Target, a toxin from an Acidobacteriota bacterium: MNVKGKLLTFVEVPIFVKRIEELGGLDLLTAIEDELIENPERGALIKGTNGARKARIADPRKRGGKSGGLRYIYTYFVAYDRIYLLYLYGKGEQSELTATQKKQLGEVIKEAKEMLRNKHKIKGD
Starting binder, a nanobody (VHH): QVQLVESGGGLVQAGGSLRLSCAASGRTSSIRGMGWFRQAPGKEREFVAAIYWLFDATYYADSVKGRFTISRDNAKNTVYLQMNSLKPEDTAVYYCAAATKNSLLDYRYFKGDYWGQGTQVTVSS

Co-folded model of the target and the binder:
Amino acid sequence: MNVKGKLLTFVEVPIFVKRIEELGGLDLLTAIEDELIENPERGALIKGTNGARKARIADPRKRGGKSGGLRYIYTYFVAYDRIYLLYLYGKGEQSELTATQKKQLGEVIKEAKEMLRNKHKIKGD
Amino acid sequence: QVQLVESGGGLVQAGGSLRLSCAASGRTSSIRGMGWFRQAPGKEREFVAAIYWLFDATYYADSVKGRFTISRDNAKNTVYLQMNSLKPEDTAVYYCAAATKNSLLDYRYFKGDYWGQGTQVTVSS
């Protein structure tokens, strides 16, 4: 149990699943989830995204020798013990997120929060 | 307000190819993704393909995967559906739809806020 008395739930959005399959499969997914279980806040907050975080992890393919590691983007909803895994990319595929990407990522995070709020609203609102 | 106009439908023999286009006009900056749906006579409308602006995330129905490719113009107002290796069961009216929400980049939650008039695709044996 990585949080006292609580379990983390992971939600992998379809584009994240697709990228996992392309870049390292189940072993990579397990590695990402294990380090987030250990510390859900390990990724640095991305300004302008309403709570997205970016973290690094080793590239299991080692393609072309010494490429940089992989990056993954996620958000952690503390109130719901929920992590949404949103995107995964190599250092050479994407540099910094653009302002447009950050805005739209913030919209995705707001949508996820609204979905979680509505689910819990049925129970006690 | 967004208006969508499909074009490129027609009659083609099995094994042939067609390219559908969907041009968006009006308040296009509100669009976050576009998709193609189809409806054969006597059947329910079914999902074919979608693309979301964020990360250019693409999705395909299993029945068209590997044969159809969705893409968009970098100018952002037009999406295309390249249809290869067409089969008689691909015969349908094809509709373009635009979503104003990212829907967690998950095509299963794609909400078509705007729809085109449809374009007929007929694949003869």

The binder meets a patch formed by two helices of the target and the strands beside them. On the first helix, the target offers Pro14, Ile15 and Lys18. On the second, the exposed face runs from Gln101 through Gln104, Leu105, Glu107, Val108, Glu111 and Ala112 to Met115, with Lys103 close by. Ile73 and Tyr87 sit on the strands. The patch is therefore mostly hydrophobic, with charged residues scattered around it.

In the starting binder, numbered sequentially along the chain, CDR1 contributes Arg32, CDR2 contributes Leu54, Phe55, Ala57, Thr58 and Tyr59, and CDR3 contributes residues 102 to 106. Phe55 lies against target Ile73 and Tyr87, while Leu104 reaches target Glu111, Ala112 and Met115. All the structures described here are models, and each effect on binding is computed from them, so every one should be read as a prediction and not as a measurement. The starting binder is the first current lead, and each variant is compared with the lead of its moment.

The first variant carries Phe55Leu in CDR2. In the current lead, Phe55 lies against target Ile73 and Tyr87. The substitution is predicted to weaken binding, and the starting binder remains the lead. Leu55 still meets Tyr87 but no longer reaches Ile73. Leucine is smaller than phenylalanine and lacks its flat ring, so it probably covers less of this hydrophobic surface.

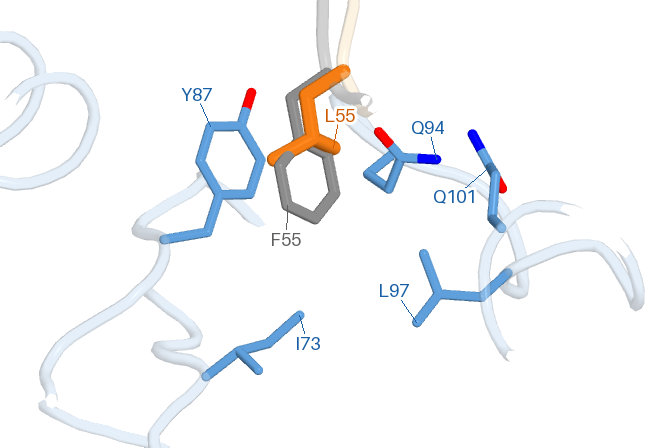
Close-up of Phe55Leu, with the old side chain in gray, the new one in orange and target residues Ile73, Tyr87, Gln94, Leu97 and Gln101 in blue. Throughout, dashed lines are the polar contacts of just the one model drawn; the discussion ignores those that don't recur across predictions.

Phe55Ser changes the same CDR2 position, again replacing the ring that touches target Ile73 and Tyr87. The predicted effect is strongly negative, and the lead does not change. The model no longer settles on a dependable placement of the binder, so individual contacts cannot be read from it. A likely reason is that serine, small and polar, offers these hydrophobic residues almost nothing in place of the ring.

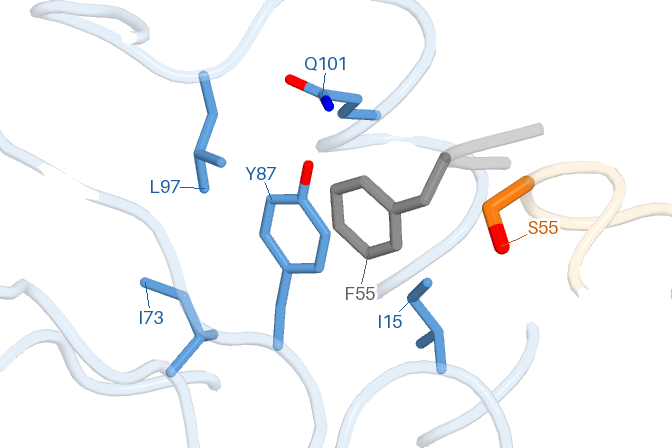
Close-up of Phe55Ser, with target residues Ile15, Ile73, Tyr87, Leu97 and Gln101 drawn.

Ala57Tyr sits two residues further along CDR2, where the small Ala57 touches target Ile15. The substitution is predicted to be neutral, and the starting binder stays in place as the lead. Tyr57 meets both Pro14 and Ile15 of the target, and the binder's Phe55 also gains contact with Ile15. Against that, Thr58 loses its hydrogen bond to target Lys18, and Tyr59 loses both its contact with Pro14 and its hydrogen bond to the backbone of Ile15. The gains from the larger aromatic side chain may simply be offset by these losses.

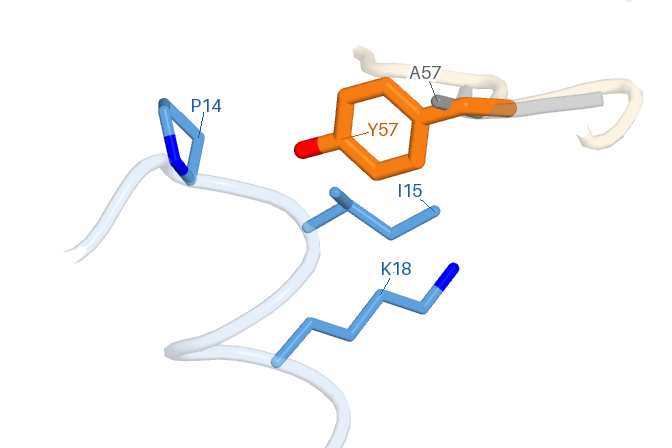
Close-up of Ala57Tyr, with target residues Pro14, Ile15 and Lys18 drawn.

Ala57Asn places a polar side chain at that position, where alanine touches target Ile15. This variant is predicted to bind worse than the current lead, which is kept. Asn57 still touches Ile15, and the binder's Leu104 gains a contact with target Val108. However, Tyr59 loses its hydrogen bond to the backbone of Ile15, and Asn102 and Ser103 each lose a backbone hydrogen bond to target Glu111. A polar amide is probably a poor partner for Ile15, though the changes in CDR3 may matter as much.

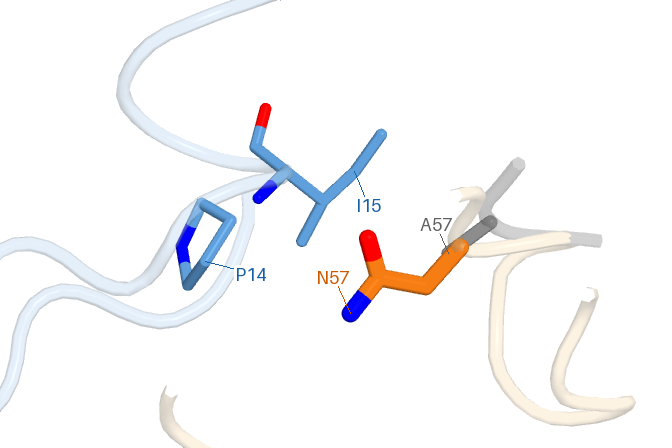
Close-up of Ala57Asn, with target residues Pro14 and Ile15 drawn.

Ser103Asp moves to CDR3, where the backbone of Ser103 makes a hydrogen bond to target Glu111. The predicted effect is neutral, and the lead is unchanged. Asp103 keeps that backbone hydrogen bond, and the neighboring Asn102 gains a hydrogen bond to the same glutamate. An acidic side chain near Glu111 might be expected to cost something. Perhaps it costs little here because the bond at this position comes from the backbone, which the substitution leaves in place.

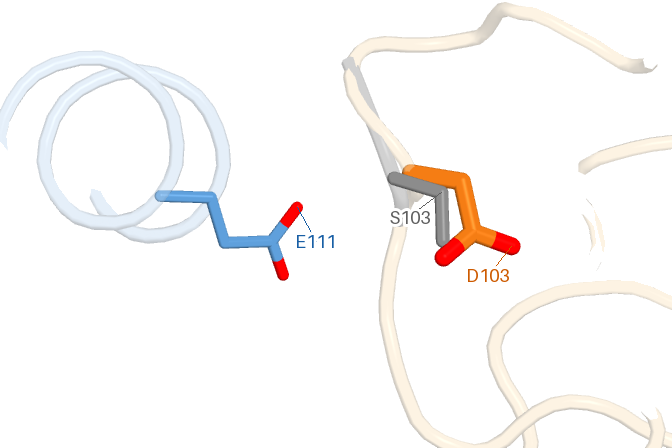
Close-up of Ser103Asp, with target residue Glu111 drawn.

Arg32Phe alters CDR1. Arg32 forms a salt bridge with target Glu107 and lies against Gln104, but its positive charge is also close to that of target Lys103. The substitution is predicted to strengthen binding, and the variant becomes the current lead. Phe32 touches Gln104 and Val108, and the whole binder shifts on the target. After the shift, Tyr52 meets Pro14, the backbone of Trp53 makes a hydrogen bond to Gln104, and Phe55 reaches Leu97. Leu54 loses Gln101, Thr58 loses its hydrogen bond to Lys18, and Tyr59 loses Pro14. The ring probably suits Val108 better than a charged side chain would, but with so much moving at once, the gain cannot be assigned to that contact alone.

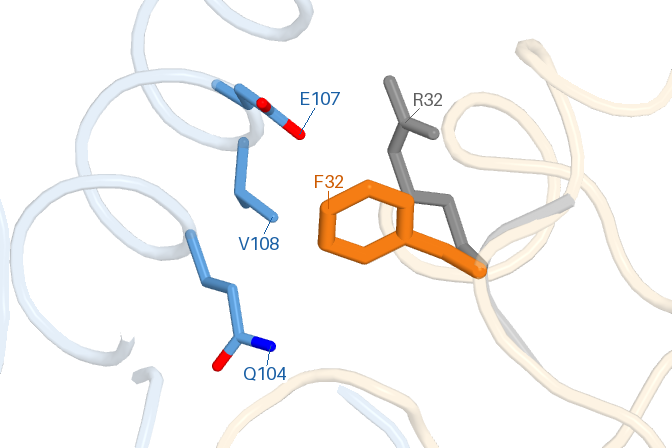
Close-up of Arg32Phe, with the old binder laid onto the new pose and target residues Gln104, Glu107 and Val108 drawn.

Phe55Trp returns to CDR2. In the new lead, Phe55 touches target Ile73, Tyr87, Leu97, Gln101 and Leu105. The variant is far inferior by the score, so the lead with Phe32 is retained. Trp55 keeps Ile73, Tyr87 and Leu105 but loses Leu97 and Gln101, and the binder shifts again. Leu54 picks up Gln101, Tyr59 picks up Pro14 and Tyr109 picks up Met115. In exchange, Phe32 loses Val108, Tyr52 loses Pro14, and Trp53 loses its backbone hydrogen bond to Gln104. Tryptophan is also aromatic, so the likely problem is its greater bulk, which this site may accommodate only by displacing the binder.

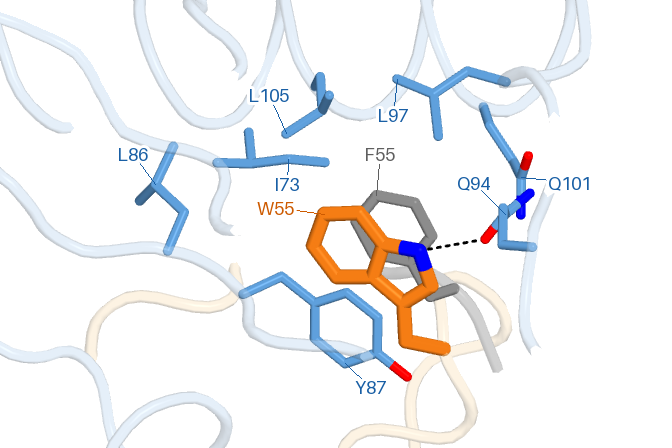
Close-up of Phe55Trp, with target residues Ile73, Leu86, Tyr87, Gln94, Leu97, Gln101 and Leu105 drawn.

Leu104Phe is a CDR3 substitution. In the current lead, Leu104 lies against target Val13, Pro14 and Val108. The predicted effect is positive, and this variant takes over as the lead, now carrying both Phe32 and Phe104. Phe104 keeps all three contacts and adds Ile15. The larger aromatic side chain probably covers more of this hydrophobic surface than leucine does.

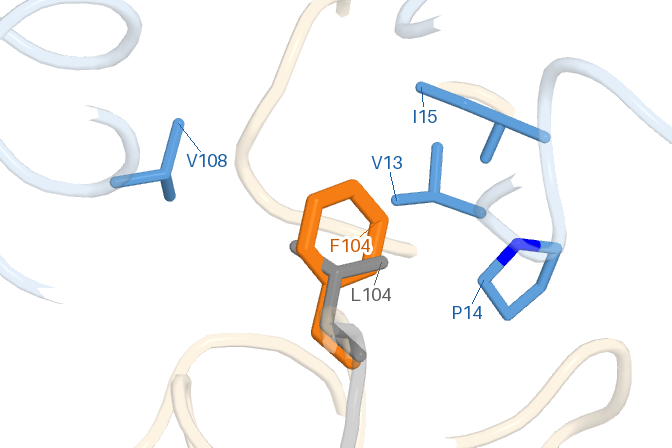
Close-up of Leu104Phe, with target residues Val13, Pro14, Ile15 and Val108 drawn.

Leu105Ile affects the next residue in CDR3. Leu105 touches target Tyr84, Val108, Glu111, Ala112 and Met115. By the score the variant is level with the current lead, which is not replaced. Ile105 keeps all five contacts, and the binder's Lys101 gains one with target Glu107. Leucine and isoleucine are equally large and similarly hydrophobic, which probably explains why so little changes.

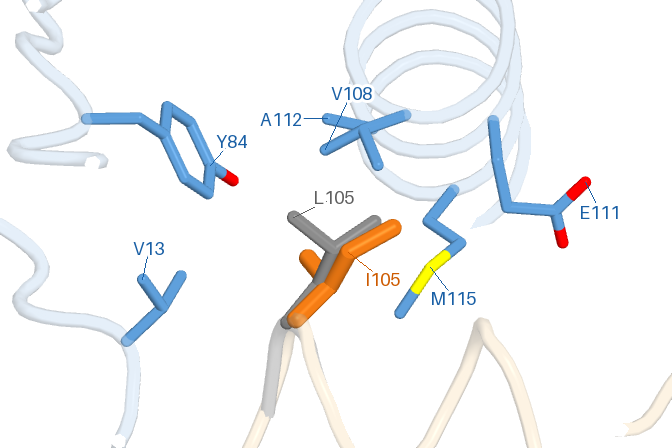
Close-up of Leu105Ile, with target residues Val13, Tyr84, Val108, Glu111, Ala112 and Met115 drawn.

Tyr52Arg is in CDR2, where Tyr52 rests against target Pro14 and Ile15. The substitution is predicted to be highly deleterious, and the lead stands. The model gives no reliable placement for this variant, so its contacts cannot be compared. The likely reason is that a charged arginine is a poor replacement for an aromatic ring next to two hydrophobic residues.

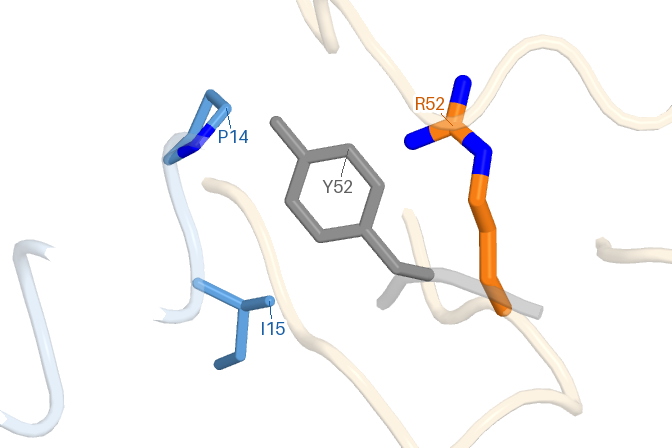
Close-up of Tyr52Arg, with target residues Pro14 and Ile15 drawn.

Phe104Thr changes the CDR3 phenylalanine that touches target Val13, Pro14, Ile15 and Val108. It is predicted to bind much worse, and Phe104 is kept. Thr104 only grazes Val13 and Pro14, and it loses Ile15 and Val108 altogether. Threonine is probably too short and too polar to cover this surface.

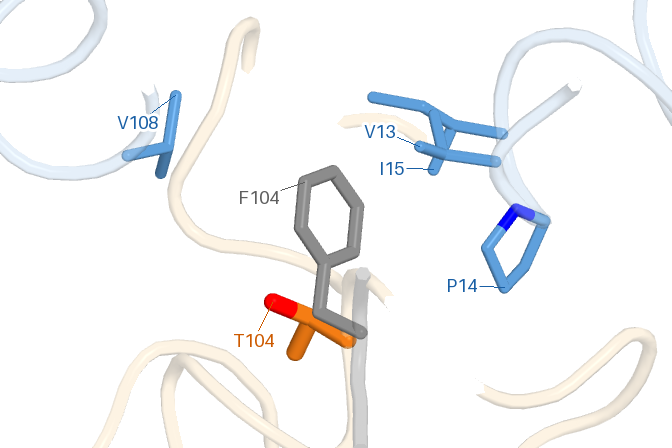
Close-up of Phe104Thr, with target residues Val13, Pro14, Ile15 and Val108 drawn.

Leu105Ala shortens the CDR3 side chain that contacts target Tyr84, Val108, Glu111, Ala112 and Met115. The predicted effect is strongly negative, leaving the lead as it was. Ala105 still touches Ala112 and Met115 but loses the other three, and in CDR2 Leu54 loses its contact with Ile15. Alanine is hydrophobic too, so the missing size is the likelier cause.

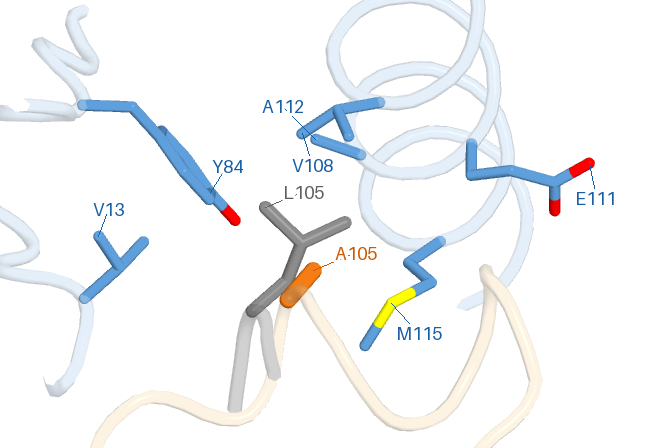
Close-up of Leu105Ala, with target residues Val13, Tyr84, Val108, Glu111, Ala112 and Met115 drawn.

Arg108Asn lies further along CDR3. In the current lead, Arg108 forms a salt bridge with target Glu12 and lies against Val17. The variant is predicted to bind far worse and is not carried forward. Asn108 makes only marginal contact with Pro14. Elsewhere, Phe32 gains Glu107 and Trp53 gains a side-chain contact with Gln104, while Trp53 loses its backbone hydrogen bond to that same residue and Tyr52 loses both Pro14 and Ile15. The salt bridge is gone, but so are the Tyr52 contacts, so the lost charge cannot be singled out as the cause.

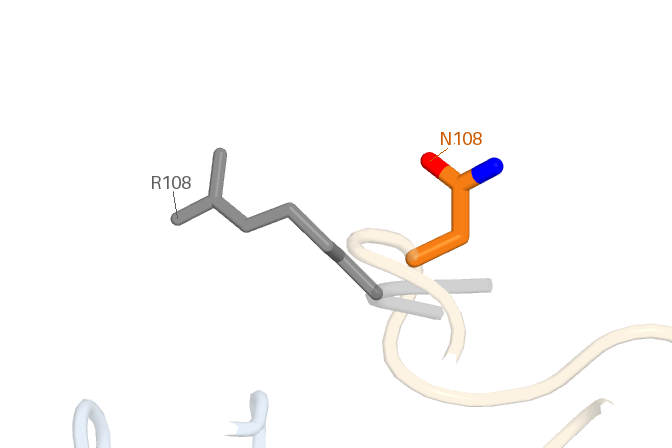
Close-up of Arg108Asn, with the old binder laid onto the new pose and no target residue close enough to be drawn.

Arg108Pro removes the same arginine, and with it the side chain that pairs with target Glu12 and touches Val17. This substitution is predicted to be neutral, and the lead keeps its arginine. Pro108 has only light contact with Glu12, Pro14 and Val17, and no contact changes elsewhere in the interface. The salt bridge therefore seems dispensable in the models, provided the rest of the interface holds.

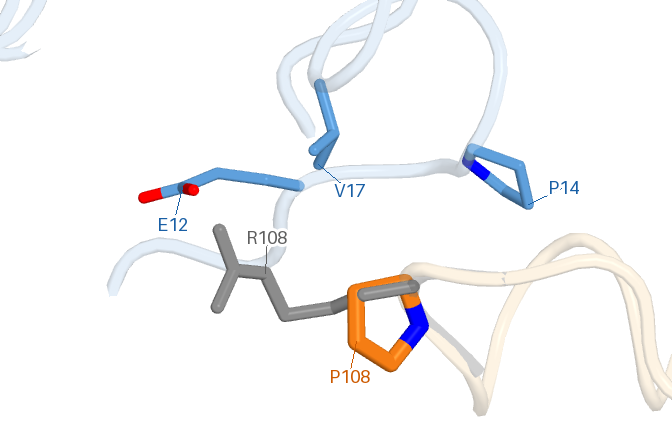
Close-up of Arg108Pro, with target residues Glu12, Pro14 and Val17 drawn.

Leu105Asp puts an acidic side chain where leucine touches target Tyr84, Val108, Glu111, Ala112 and Met115. It is predicted to weaken binding greatly, and the lead is unaltered. Asp105 does find polar partners, with a hydrogen bond to Tyr84 and a salt bridge with Lys119, and it still touches Met115. The backbone of Phe55 also gains a hydrogen bond to Gln104. But Phe55 loses Ile73, Asn102 loses Met115 and Phe104 loses Pro14. The new polar contacts probably do not repay the loss of a hydrophobic side chain at this position.

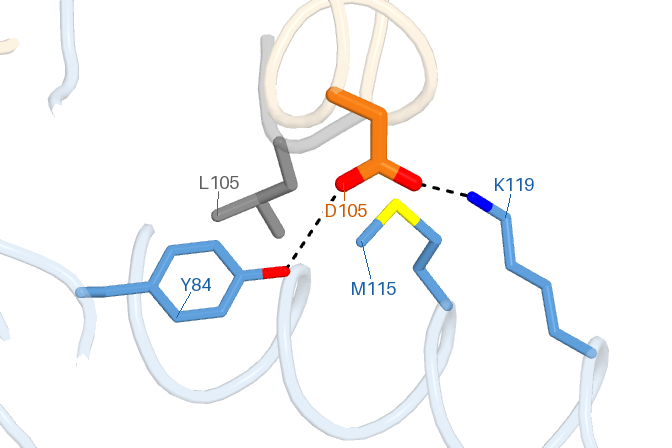
Close-up of Leu105Asp, with the old binder laid onto the new pose and target residues Tyr84, Met115 and Lys119 drawn.

Arg108Gln gives position 108 a longer polar side chain than asparagine, but still without the charge that pairs with target Glu12. The variant is greatly inferior by the score, and Arg108 stays. Gln108 has no lasting contact with the target. As with asparagine, Tyr52 loses Pro14 and Ile15, and Trp53 loses its backbone hydrogen bond to Gln104. These shared losses follow the outcome at position 108 better than the missing salt bridge does, since proline lacks that bridge too. The contacts do not show why the polar side chains disturb CDR2.

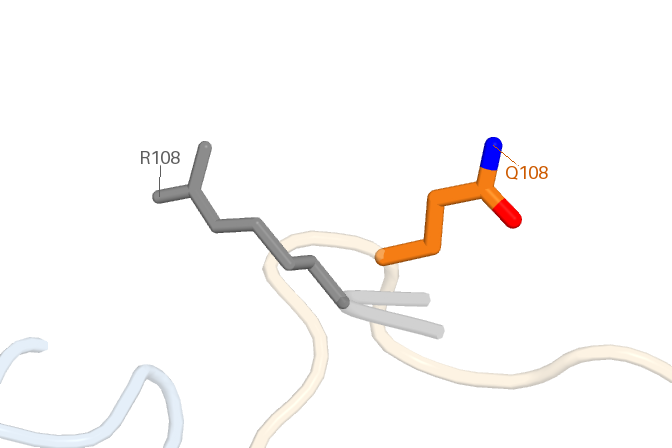
Close-up of Arg108Gln, with the old binder laid onto the new pose and no target residue close enough to be drawn.

Phe32Ile goes back to CDR1, where Phe32 now touches only target Val108. The substitution is predicted to be neutral, and Phe32 is retained. Ile32 makes a lighter contact with Val108, and Trp53 loses its backbone hydrogen bond to Gln104. Isoleucine is also hydrophobic, which may be enough here even without a ring.

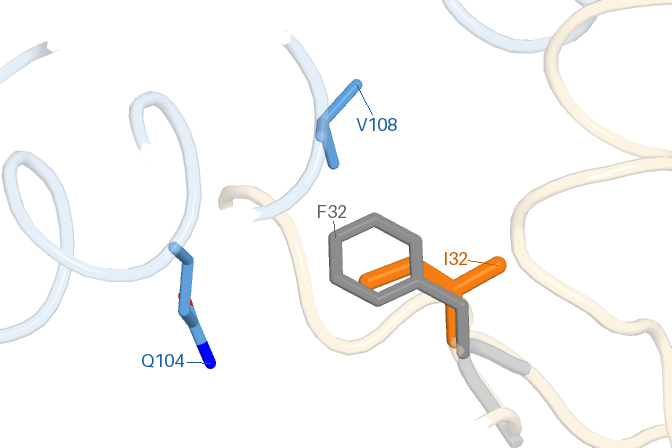
Close-up of Phe32Ile, with target residues Gln104 and Val108 drawn.

The best design overall is the lead that carries Arg32Phe and Leu104Phe, and it is predicted to bind far better than the starting binder.

Final binder: QVQLVESGGGLVQAGGSLRLSCAASGRTSSIFGMGWFRQAPGKEREFVAAIYWLFDATYYADSVKGRFTISRDNAKNTVYLQMNSLKPEDTAVYYCAAATKNSFLDYRYFKGDYWGQGTQVTVSS

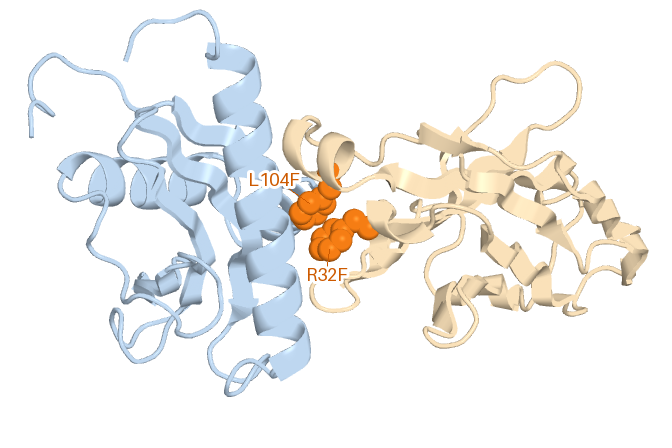
The whole final complex, with the target in pale blue, the binder in pale orange and the side chains that differ from the start shown as orange spheres.

In short, the predictions favor a binder that covers this patch with well-sized hydrophobic side chains. Position 55 is the most exacting. Phenylalanine fits among target Ile73, Tyr87, Leu97 and Gln101, whereas leucine and serine were predicted to be worse in the starting binder, and tryptophan worse in a later lead. Position 104 favors phenylalanine over leucine against Val13, Pro14, Ile15 and Val108, and threonine is best avoided. Position 105 needs a branched hydrophobic side chain of full size. Leucine and isoleucine serve equally well beside Tyr84, Val108, Ala112 and Met115, while alanine and aspartate do not.

Tyr52 is worth keeping against Pro14 and Ile15, although arginine is the only alternative tried there. At position 32, a hydrophobic side chain near Val108 is favored over arginine, and phenylalanine and isoleucine score alike. How much of that benefit comes from the side chain itself, and how much from the accompanying shift of the binder, remains open.

Other positions are more forgiving or less clear. In the starting binder, position 57 accepts alanine or tyrosine beside Ile15 but not asparagine, and position 103 accepts serine or aspartate. Both results predate the shift, so they may not carry over to the final design. At position 108, arginine and proline are equivalent, while asparagine and glutamine are strongly disfavored. The salt bridge to Glu12 is therefore optional, but the choice of residue is not. The broader caution is that a new polar contact here is not a reliable substitute for lost hydrophobic cover, as aspartate at position 105 shows.